# Mutating a minibinder against a haloacid dehalogenase

The target is a type II haloacid dehalogenase from Sulfobacillus harzensis, possibly a single domain of it. Its binding site offers exposed strand edges, flanked by helices and loops. Every conclusion about binding here comes from computed structures, with nothing measured.

Target sequence: MNMSVSEAAMDRLMGAWNRPVPFPDAKPALQKLKGFSRVILSNGDEAMLSEGVAHSGLSPWLEDVLSVEPARHYKPHPQAYRQVLARYGVPRGEVWFVSSNGWDAAGASSFGFRSIWVNRRSQVRERLVAEPRKEVSNLVEAAEVIRAGV

Starting minibinder, 89 residues: MSKILVSDLEALIINSDITPDEVIEVVKDRLEKGKIKSKIVFYSFSILKDNPEYLKKFLKLFKDYGFVKKSKDKSLAELIEFFINYYNR

The predicted pose of the binder on its target:
């Protein structure tokens, strides 16, 4: 027997990305990387990303927001990451990639990006299929690694 | 030398005041109604990803329902299958 989910609960789930709150370290990290092309690559569809990024207040600090939707494959499929190369015409090794998802950081590393896993929980290390270049605990640390690695 | 940072959106933003239990109930209901779309998967995963027990429960719902075989969205089915295998390691 199935119970109906209230419209309010569904609205709250969908609202997760209508009114997102940036992590406190997000804007400082992006500011430290002024001069970079700072790009989102997300498994979210274009509409979802438009709402989430717009309401986050981070748009002024981002040069581009890419959905995997045109690639018709989700990360960690290589075709999702390839969109970055198609867009910017750069070698894989010149791209820094940051993700809070271990599977995504690993997929990006396997694809050839300089991948950083942001492990905010600081828990026992998740066993990854491919090792990211670095594991950090927050975005400011990620920015510091990137700046040092130019 | 190019200076390009690519980030997943979830690394930058916090979402939602919905509880993990509520997420599970929404997903269960939408699976039973055949109304799972990528947005629901992405939002639900982003909330549950740091809670291993809830994440396993979430993926078990998809597995028990047979979502991979039933879904018309092949890319989403591929992703769900990947997560089922990845998180059962």
């Amino acid at each position: 027997m199935n119970m109906s989910v209230s419209e309010a609960a569904m609205d709250r789930l969908m609202g997760a990305w209508n009114r997102p709150v940036p992590f406190p370290d997000a804007k400082p990290a992006l500011q430290k990387l002024k001069g970079f092309s700072r790009v989102i690559l997300s498994n979210g569809d274009e509409a979802m990303l438009s709402e989430g990024v717009a309401h986050s207040g981070l748009s002024p600090w981002l040069e581009d927001v890419l959905s995997v939707e045109p690639a018709r494959h989700y990360k960690p499929h290589p075709q999702a990451y390839r969109q970055v190369l198609a867009r910017y015409g750069v070698p894989r090794g010149e791209v820094w990639f940051v993700s809070s998802n271990g599977w995504d950081a690993a997929g990006a590393s396997s694809f050839g990006f300089r991948s950083i896993w942001v492990n905010r929980r600081s828990q026992v290390r998740e066993r990854l299929v491919a090792e990211p270049r670095k594991e950090v605990s927050n975005l400011v640390e990620a920015a510091e690694v990137i700046r040092a690695g130019v | 030398m190019s200076k390009i940072l690519v980030s997943d959106l979830e690394a930058l933003i916090i979402n939602s005041d919905i509880t993990p239990d509520e997420v599970i109930e929404v997903v269960k209901d939408r699976l039973e109604k055949g109304k799972i779309k990528s947005k629901i998967v992405f939002y639900s995963f982003s909330i549950l990803k740091d809670n291993p027990e809830y994440l396993k429960k979430f993926l078990k719902l998809f597995k028990d329902y047979g979502f991979v075989k039933k879904s018309k969205d092949k890319s989403l089915a591929e992703l769900i299958e990947f997560f089922i295998n990845y998180y059962n390691r």

Each variant is built on, and compared with, the best design so far, called the incumbent.

## L5V

Binder L5 lies in a strand paired with target S37 and V39, and touches target L33, R38 and V98. How does L5V look for predicted binding?

Unremarkable, so the incumbent stays. Valine keeps the pairing and meets target L33, F36, W96 and I146, apparently an even trade.

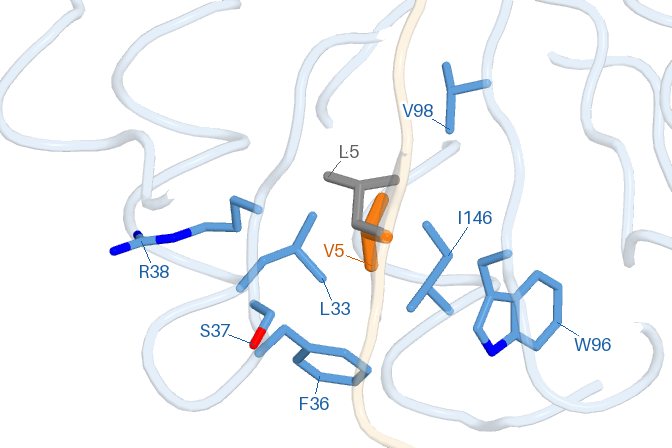
L5V near target L33, F36 and W96, with the old side chain gray, the new one orange and target residues blue. Dashes in these pictures mark polar contacts in a single prediction; the description keeps to bonds found in a majority of the models.

## A11E + E32W

Binder A11 rests against target S99 and makes a backbone hydrogen bond to target R120; binder E32 has no lasting contact. How do these mutations alter the modelled interaction?

Hardly at all, and neither is kept. Glutamate touches target S100 but loses the R120 bond, while tryptophan finds no steady partner.

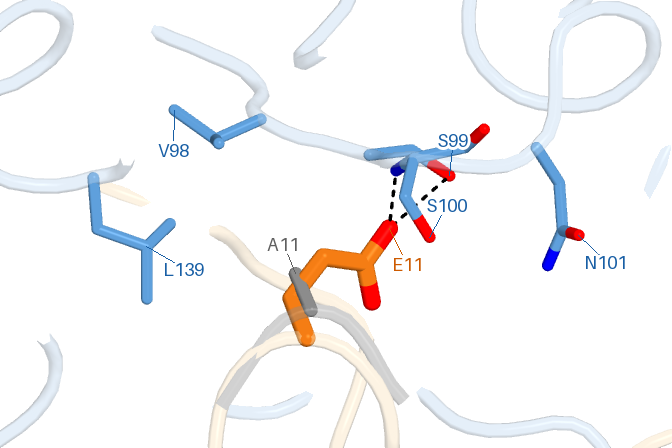
A11E beside target S99, S100 and N101.

## S75W

Binder S75 touches target Y74 and hydrogen-bonds to the backbone of target R72. Does S75W send predicted binding up, down or flat?

Flat, leaving the incumbent in place. Tryptophan preserves both interactions and also leans on R72, perhaps too superficially to matter.

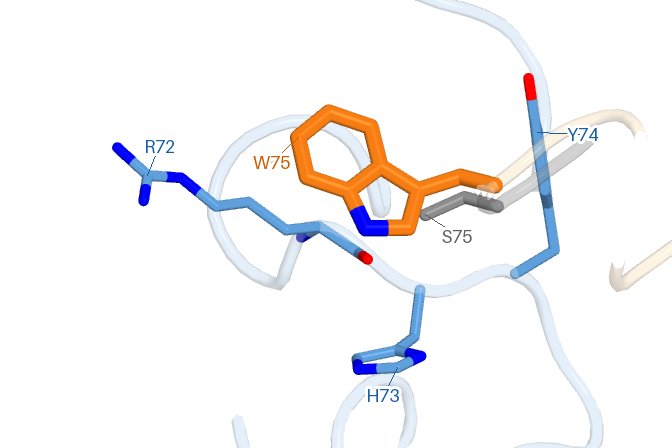
S75W beside target R72, H73 and Y74.

## S7I

Binder S7 pairs through its backbone with target V39 and L41. Is S7I a predicted gain, a loss or neutral?

A gain, making this the incumbent. Isoleucine retains the pairing and adds contact with target I40 and V98. Its branched, nonpolar side chain suits a strand and probably fills hydrophobic space that serine leaves open.

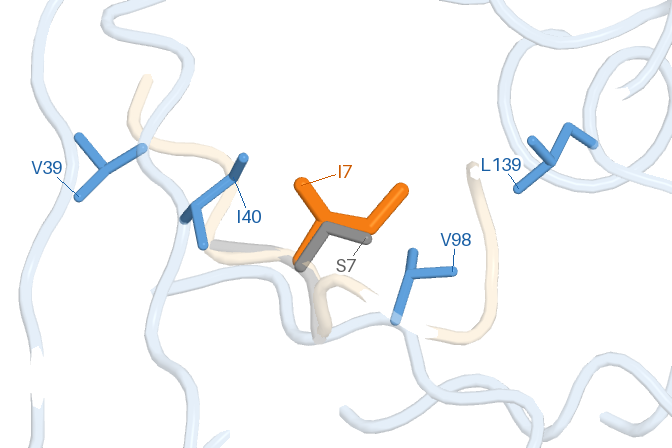
S7I among target V39, I40 and V98.

## K39Y + E78S

Binder K39 grazes target M14 and D45, while binder E78 hydrogen-bonds to target H73. How does this pair look for modelled binding?

Much the same, so it is dropped. Tyrosine settles against target M14, but serine loses the H73 bond; the effects may cancel or both be small.

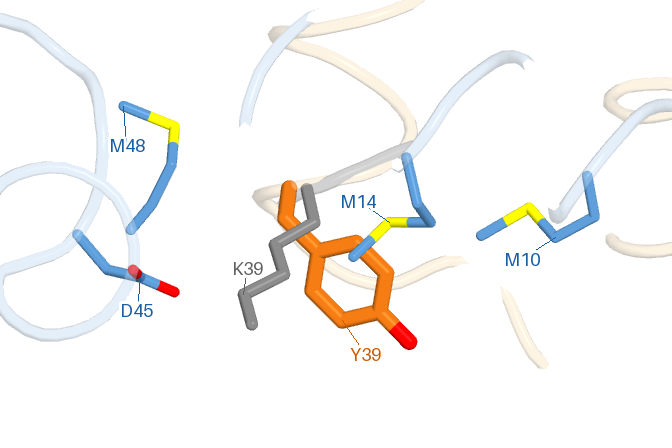
K39Y near target M14, D45 and M48.

## S2R + E78H

Binder S2 touches target V90 and hydrogen-bonds to target E94; binder E78 bonds to target H73. What do these mutations do to the predicted interaction?

They leave it essentially unaltered and are not retained. Arginine only brushes target Y88 and V90, and histidine skims target H77. The lost hydrogen bonds seem dispensable.

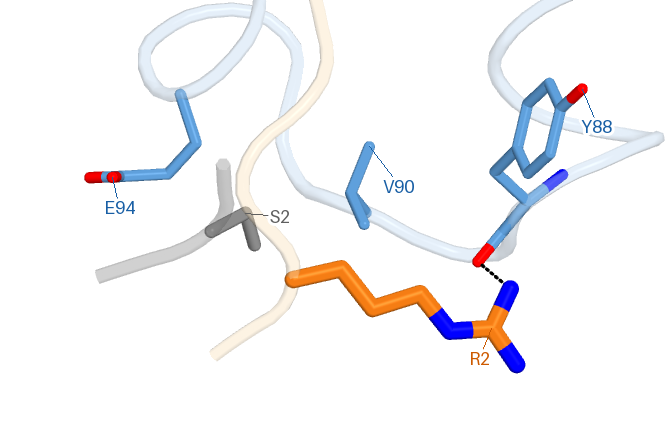
S2R near target Y88, V90 and E94.

## Y43F + Y87M

Binder Y43 nestles against target L13, M14, W17 and M48, and binder Y87 against target W103. Is computed binding up, down or flat?

Flat, and the incumbent holds. Phenylalanine keeps the same neighbors, suggesting that the hydroxyl adds little. Methionine leaves W103 without an evident penalty.

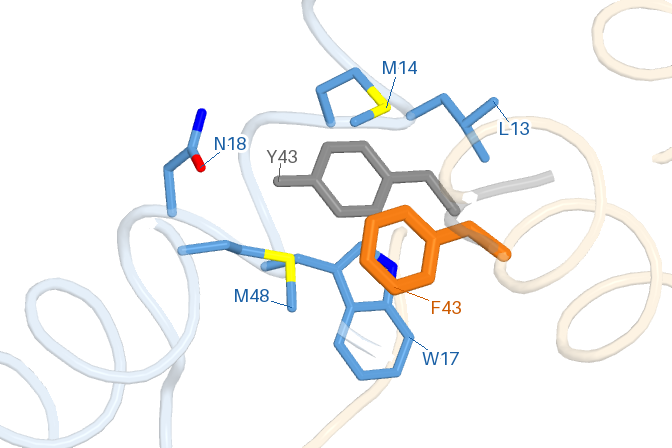
Y43F against target L13, M14, W17 and M48.

## K3D + I47V

Binder K3 pairs with target S37 and touches target F36; binder I47 scarcely reaches target L13. Does the model make this a gain, a loss or neutral?

Neutral, so neither carries forward. Both positions keep their contacts. Backbone pairing at binder position 3 survives the charge reversal, which may explain the tolerance.

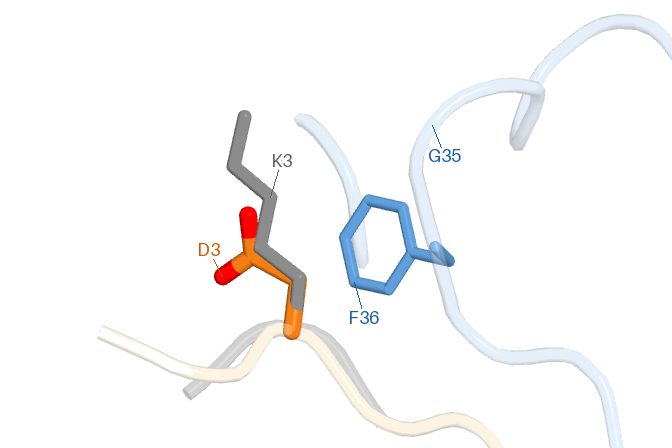
K3D beside target G35 and F36.

## D8V + S46I

Binder D8 forms a salt bridge with target K75, pairs with target V98 and touches target S99, close to the like-charged target D104. Binder S46 touches target W17. How does predicted binding look with both replaced?

Poor: it deteriorates, and the incumbent remains. Valine keeps the pairing and reaches target F97, while isoleucine still touches W17. Losing the salt bridge may outweigh relief from D104, although S46I could also be responsible.

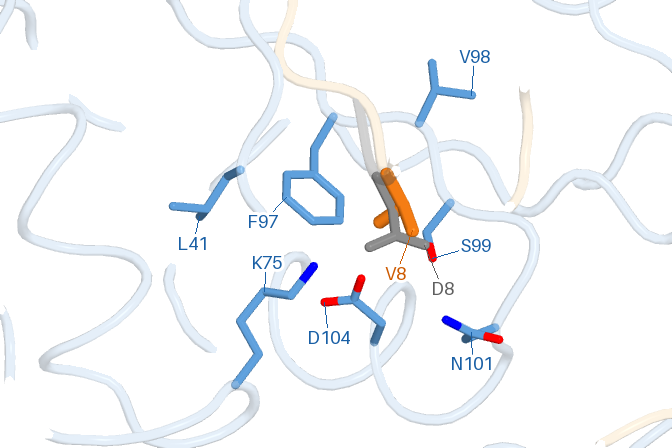
D8V near target K75, F97, S99 and D104.

## I4R + L79R

Binder I4 pairs with target W96 and lies against target Y88 and V90; binder L79 touches target Y74. How do two arginines alter the modelled interaction?

It is greatly diminished, and the variant is discarded. Both keep their neighbors and binder R4 adds a hydrogen bond to target S37, but the binder's N-terminus loses contacts with target V90 and E94. Placing charge against nonpolar surfaces is a plausible cost at either position.

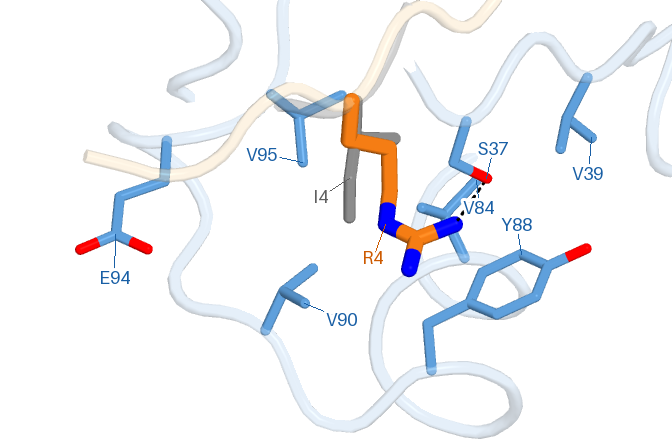
I4R near target S37, Y88 and V90.

## Y43A + F45Y

Binder Y43 contacts target L13, M14, W17 and M48, while binder F45 rests on target W103. Does predicted binding go up, go down or stay flat?

Up, and both mutations enter the incumbent. Alanine retains only L13 and W17, while tyrosine keeps the W103 contact and adds a hydrogen bond to it. That bond may help, or the smaller alanine may ease the helix into place; their effects are not separated.

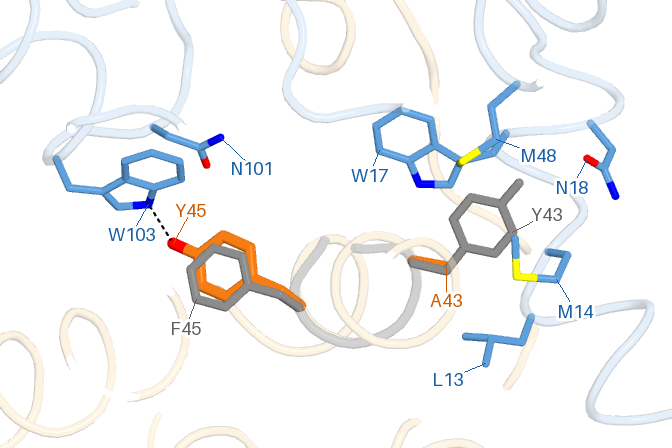
Y43A and F45Y near target L13, W17 and W103.

## D8L + R30Y

Binder D8 bridges to target K75, pairs with target V98 and touches target S99. Binder R30 touches target M10. Is this variant an expected gain, a loss or neutral?

A loss, so the incumbent stands. Tyrosine keeps M10, but leucine retains only S99, and binder I7 loses target I40. Both hydrophobic replacements of binder D8 remove the salt bridge and accompany a decline, suggesting that the acid matters, though neither is tested alone.

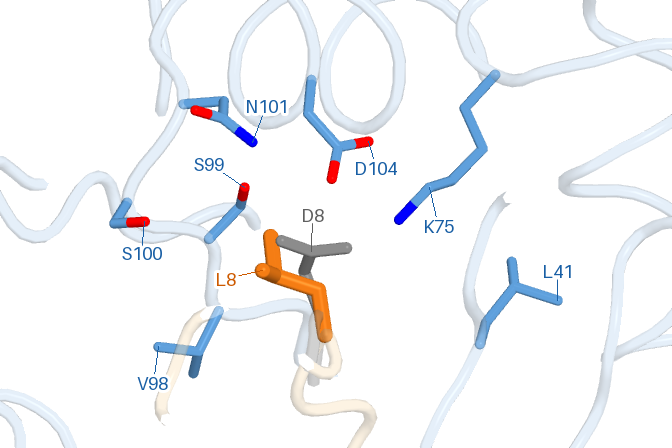
D8L near target K75, V98, S99 and D104.

## K3R

Binder K3 touches target F36 and pairs with target S37. How does arginine look here for predicted binding?

Unremarkable, and lysine stays. The contacts are unchanged, as with aspartate, again suggesting that backbone matters more than charge at this position.

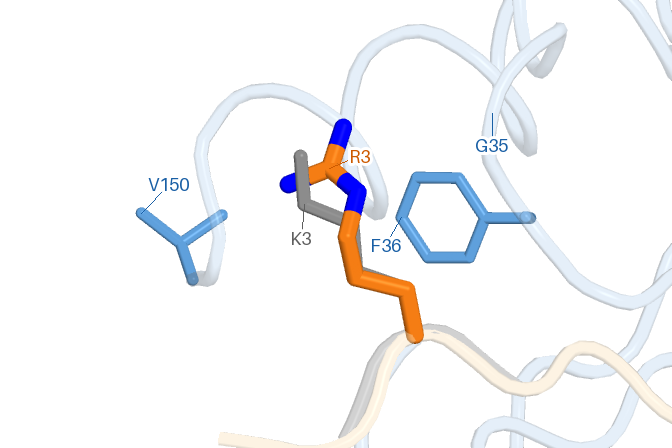
K3R near target G35, F36 and V150.

## A11I + E22D

Binder A11 touches target S99 and bonds through its backbone to target R120; binder E22 forms a salt bridge with target R12. How does the computed interaction respond?

It is about the same, so neither mutation is adopted. Aspartate keeps the bridge, and isoleucine keeps the bond while reaching target S100, V118 and L139. Binder I7 loses target V98, possibly offsetting the added packing.

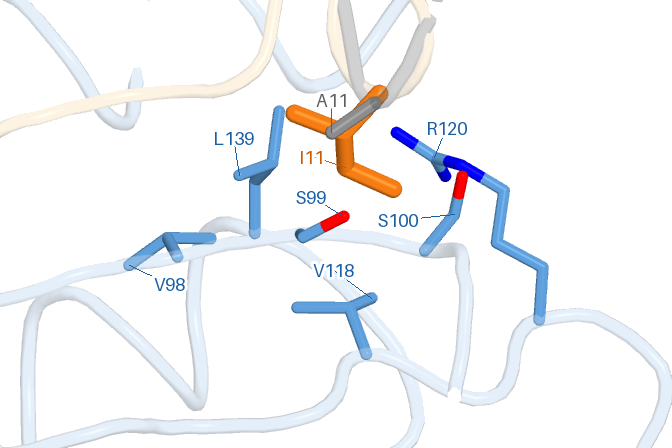
A11I among target S100, V118, R120 and L139.

## K39Y + F42S

Binder K39 now touches target M14 and M48, and binder F42 touches target W17, N43 and G44. Up, down or flat for predicted binding?

Flat, with no change of incumbent. Tyrosine matches lysine's contacts, while serine keeps only W17. Binder S16 gains backbone partners in target L13 and A16, which might compensate, or the phenyl ring may contribute little.

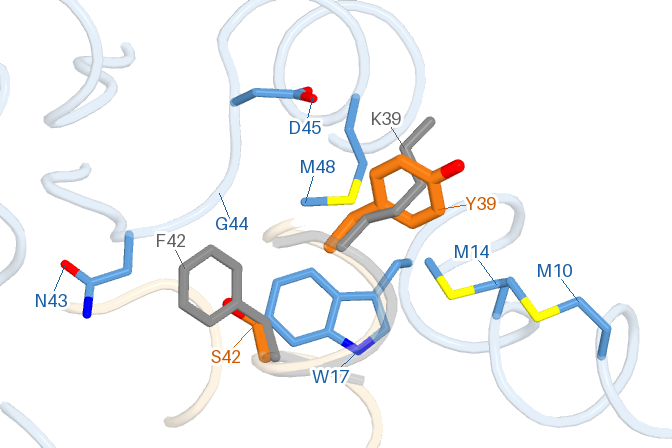
F42S and K39Y near target M14, W17 and M48.

## I18V + F42I

Binder I18 contacts target A9, R12 and L13; binder F42 contacts target W17, N43 and G44. Is the modelled result a gain, a loss or neutral?

A gain, and this becomes the incumbent. Valine gives up A9, which binder E22 now touches. Isoleucine keeps W17 and N43 and trades G44 for target M48 and Y74. Its branched shape may fit this hydrophobic patch better, but I18V could share the credit.

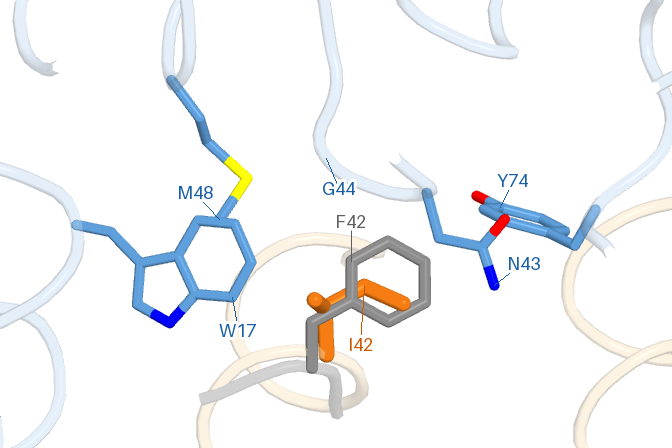
F42I among target W17, N43, M48 and Y74.

## L5I + S46I

Binder L5 pairs with target S37 and V39 and touches target R38, W96 and V98. Binder S46 just grazes target W17. How does this pair look for predicted binding?

Poor, with binding reduced, so the incumbent is kept. Binder I5 takes up the same contacts as the tolerated valine, binder I46 presses against W17, and binder S2 loses target V90 and E94. S46I appears in both this and an earlier decline, making it a suspect, but the contacts do not settle the cause.

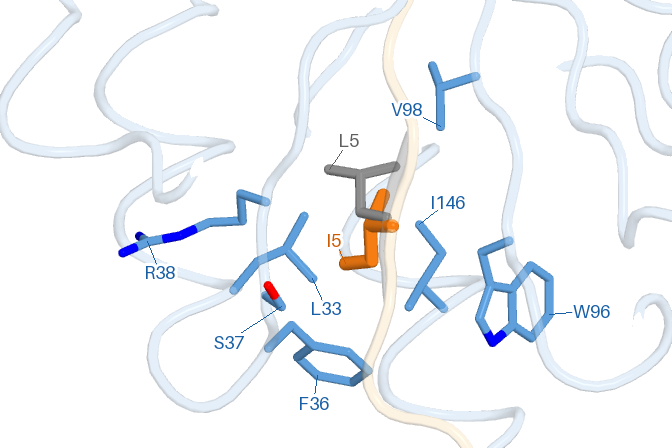
L5I near target L33, F36, W96 and I146.

## The resulting design

The best design carries S7I + I18V + F42I + Y43A + F45Y. It is predicted to bind far better than the start, with a confidently modelled interface.

Final sequence: MSKILVIDLEALIINSDVTPDEVIEVVKDRLEKGKIKSKIVIASYSILKDNPEYLKKFLKLFKDYGFVKKSKDKSLAELIEFFINYYNR

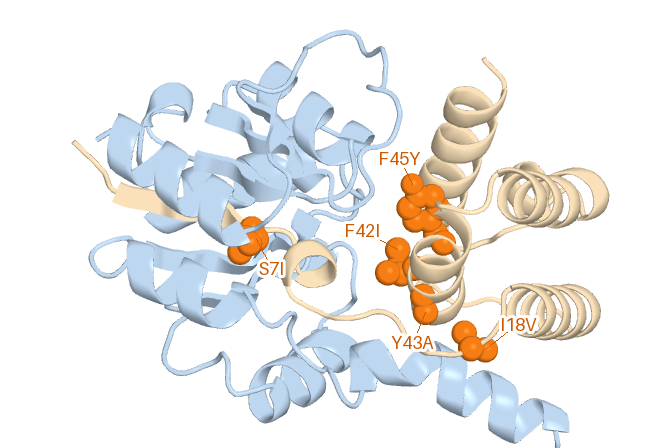
The final complex, with the target pale blue, the binder pale orange and mutated side chains as orange spheres.

## What this target wants

The predictions favor a binder strand, positions 3 to 8, paired with target S37, V39 and L41 on one side and W96 and V98 on the other. Binder positions 4 to 7 appear to suit hydrophobic side chains. The clearest evidence is isoleucine at 7, against target I40 and V98, the only improvement made by a lone mutation. Binder position 3 accepts either charge, and aspartate at 8 seems worth keeping for target K75.

In the binder's following loop, L9, L12 and I14 supply nonpolar contacts with target W17, I40 and F23. Along its second helix, the models favor isoleucine at 42 against target W17, M48 and Y74, alanine at 43, and tyrosine at 45 bonding to target W103, with valine back at binder position 18. These arrive in pairs, so individual credit is uncertain. Binder F82, F83 and Y86 also cover W103, although they are never varied.

The predictions argue most strongly against arginines at binder positions 4 and 79 together, and also against variants with a hydrophobic residue at 8 or isoleucine at 46. Added bulk at binder positions 11, 39 and 75 brings no expected benefit in the variants tried.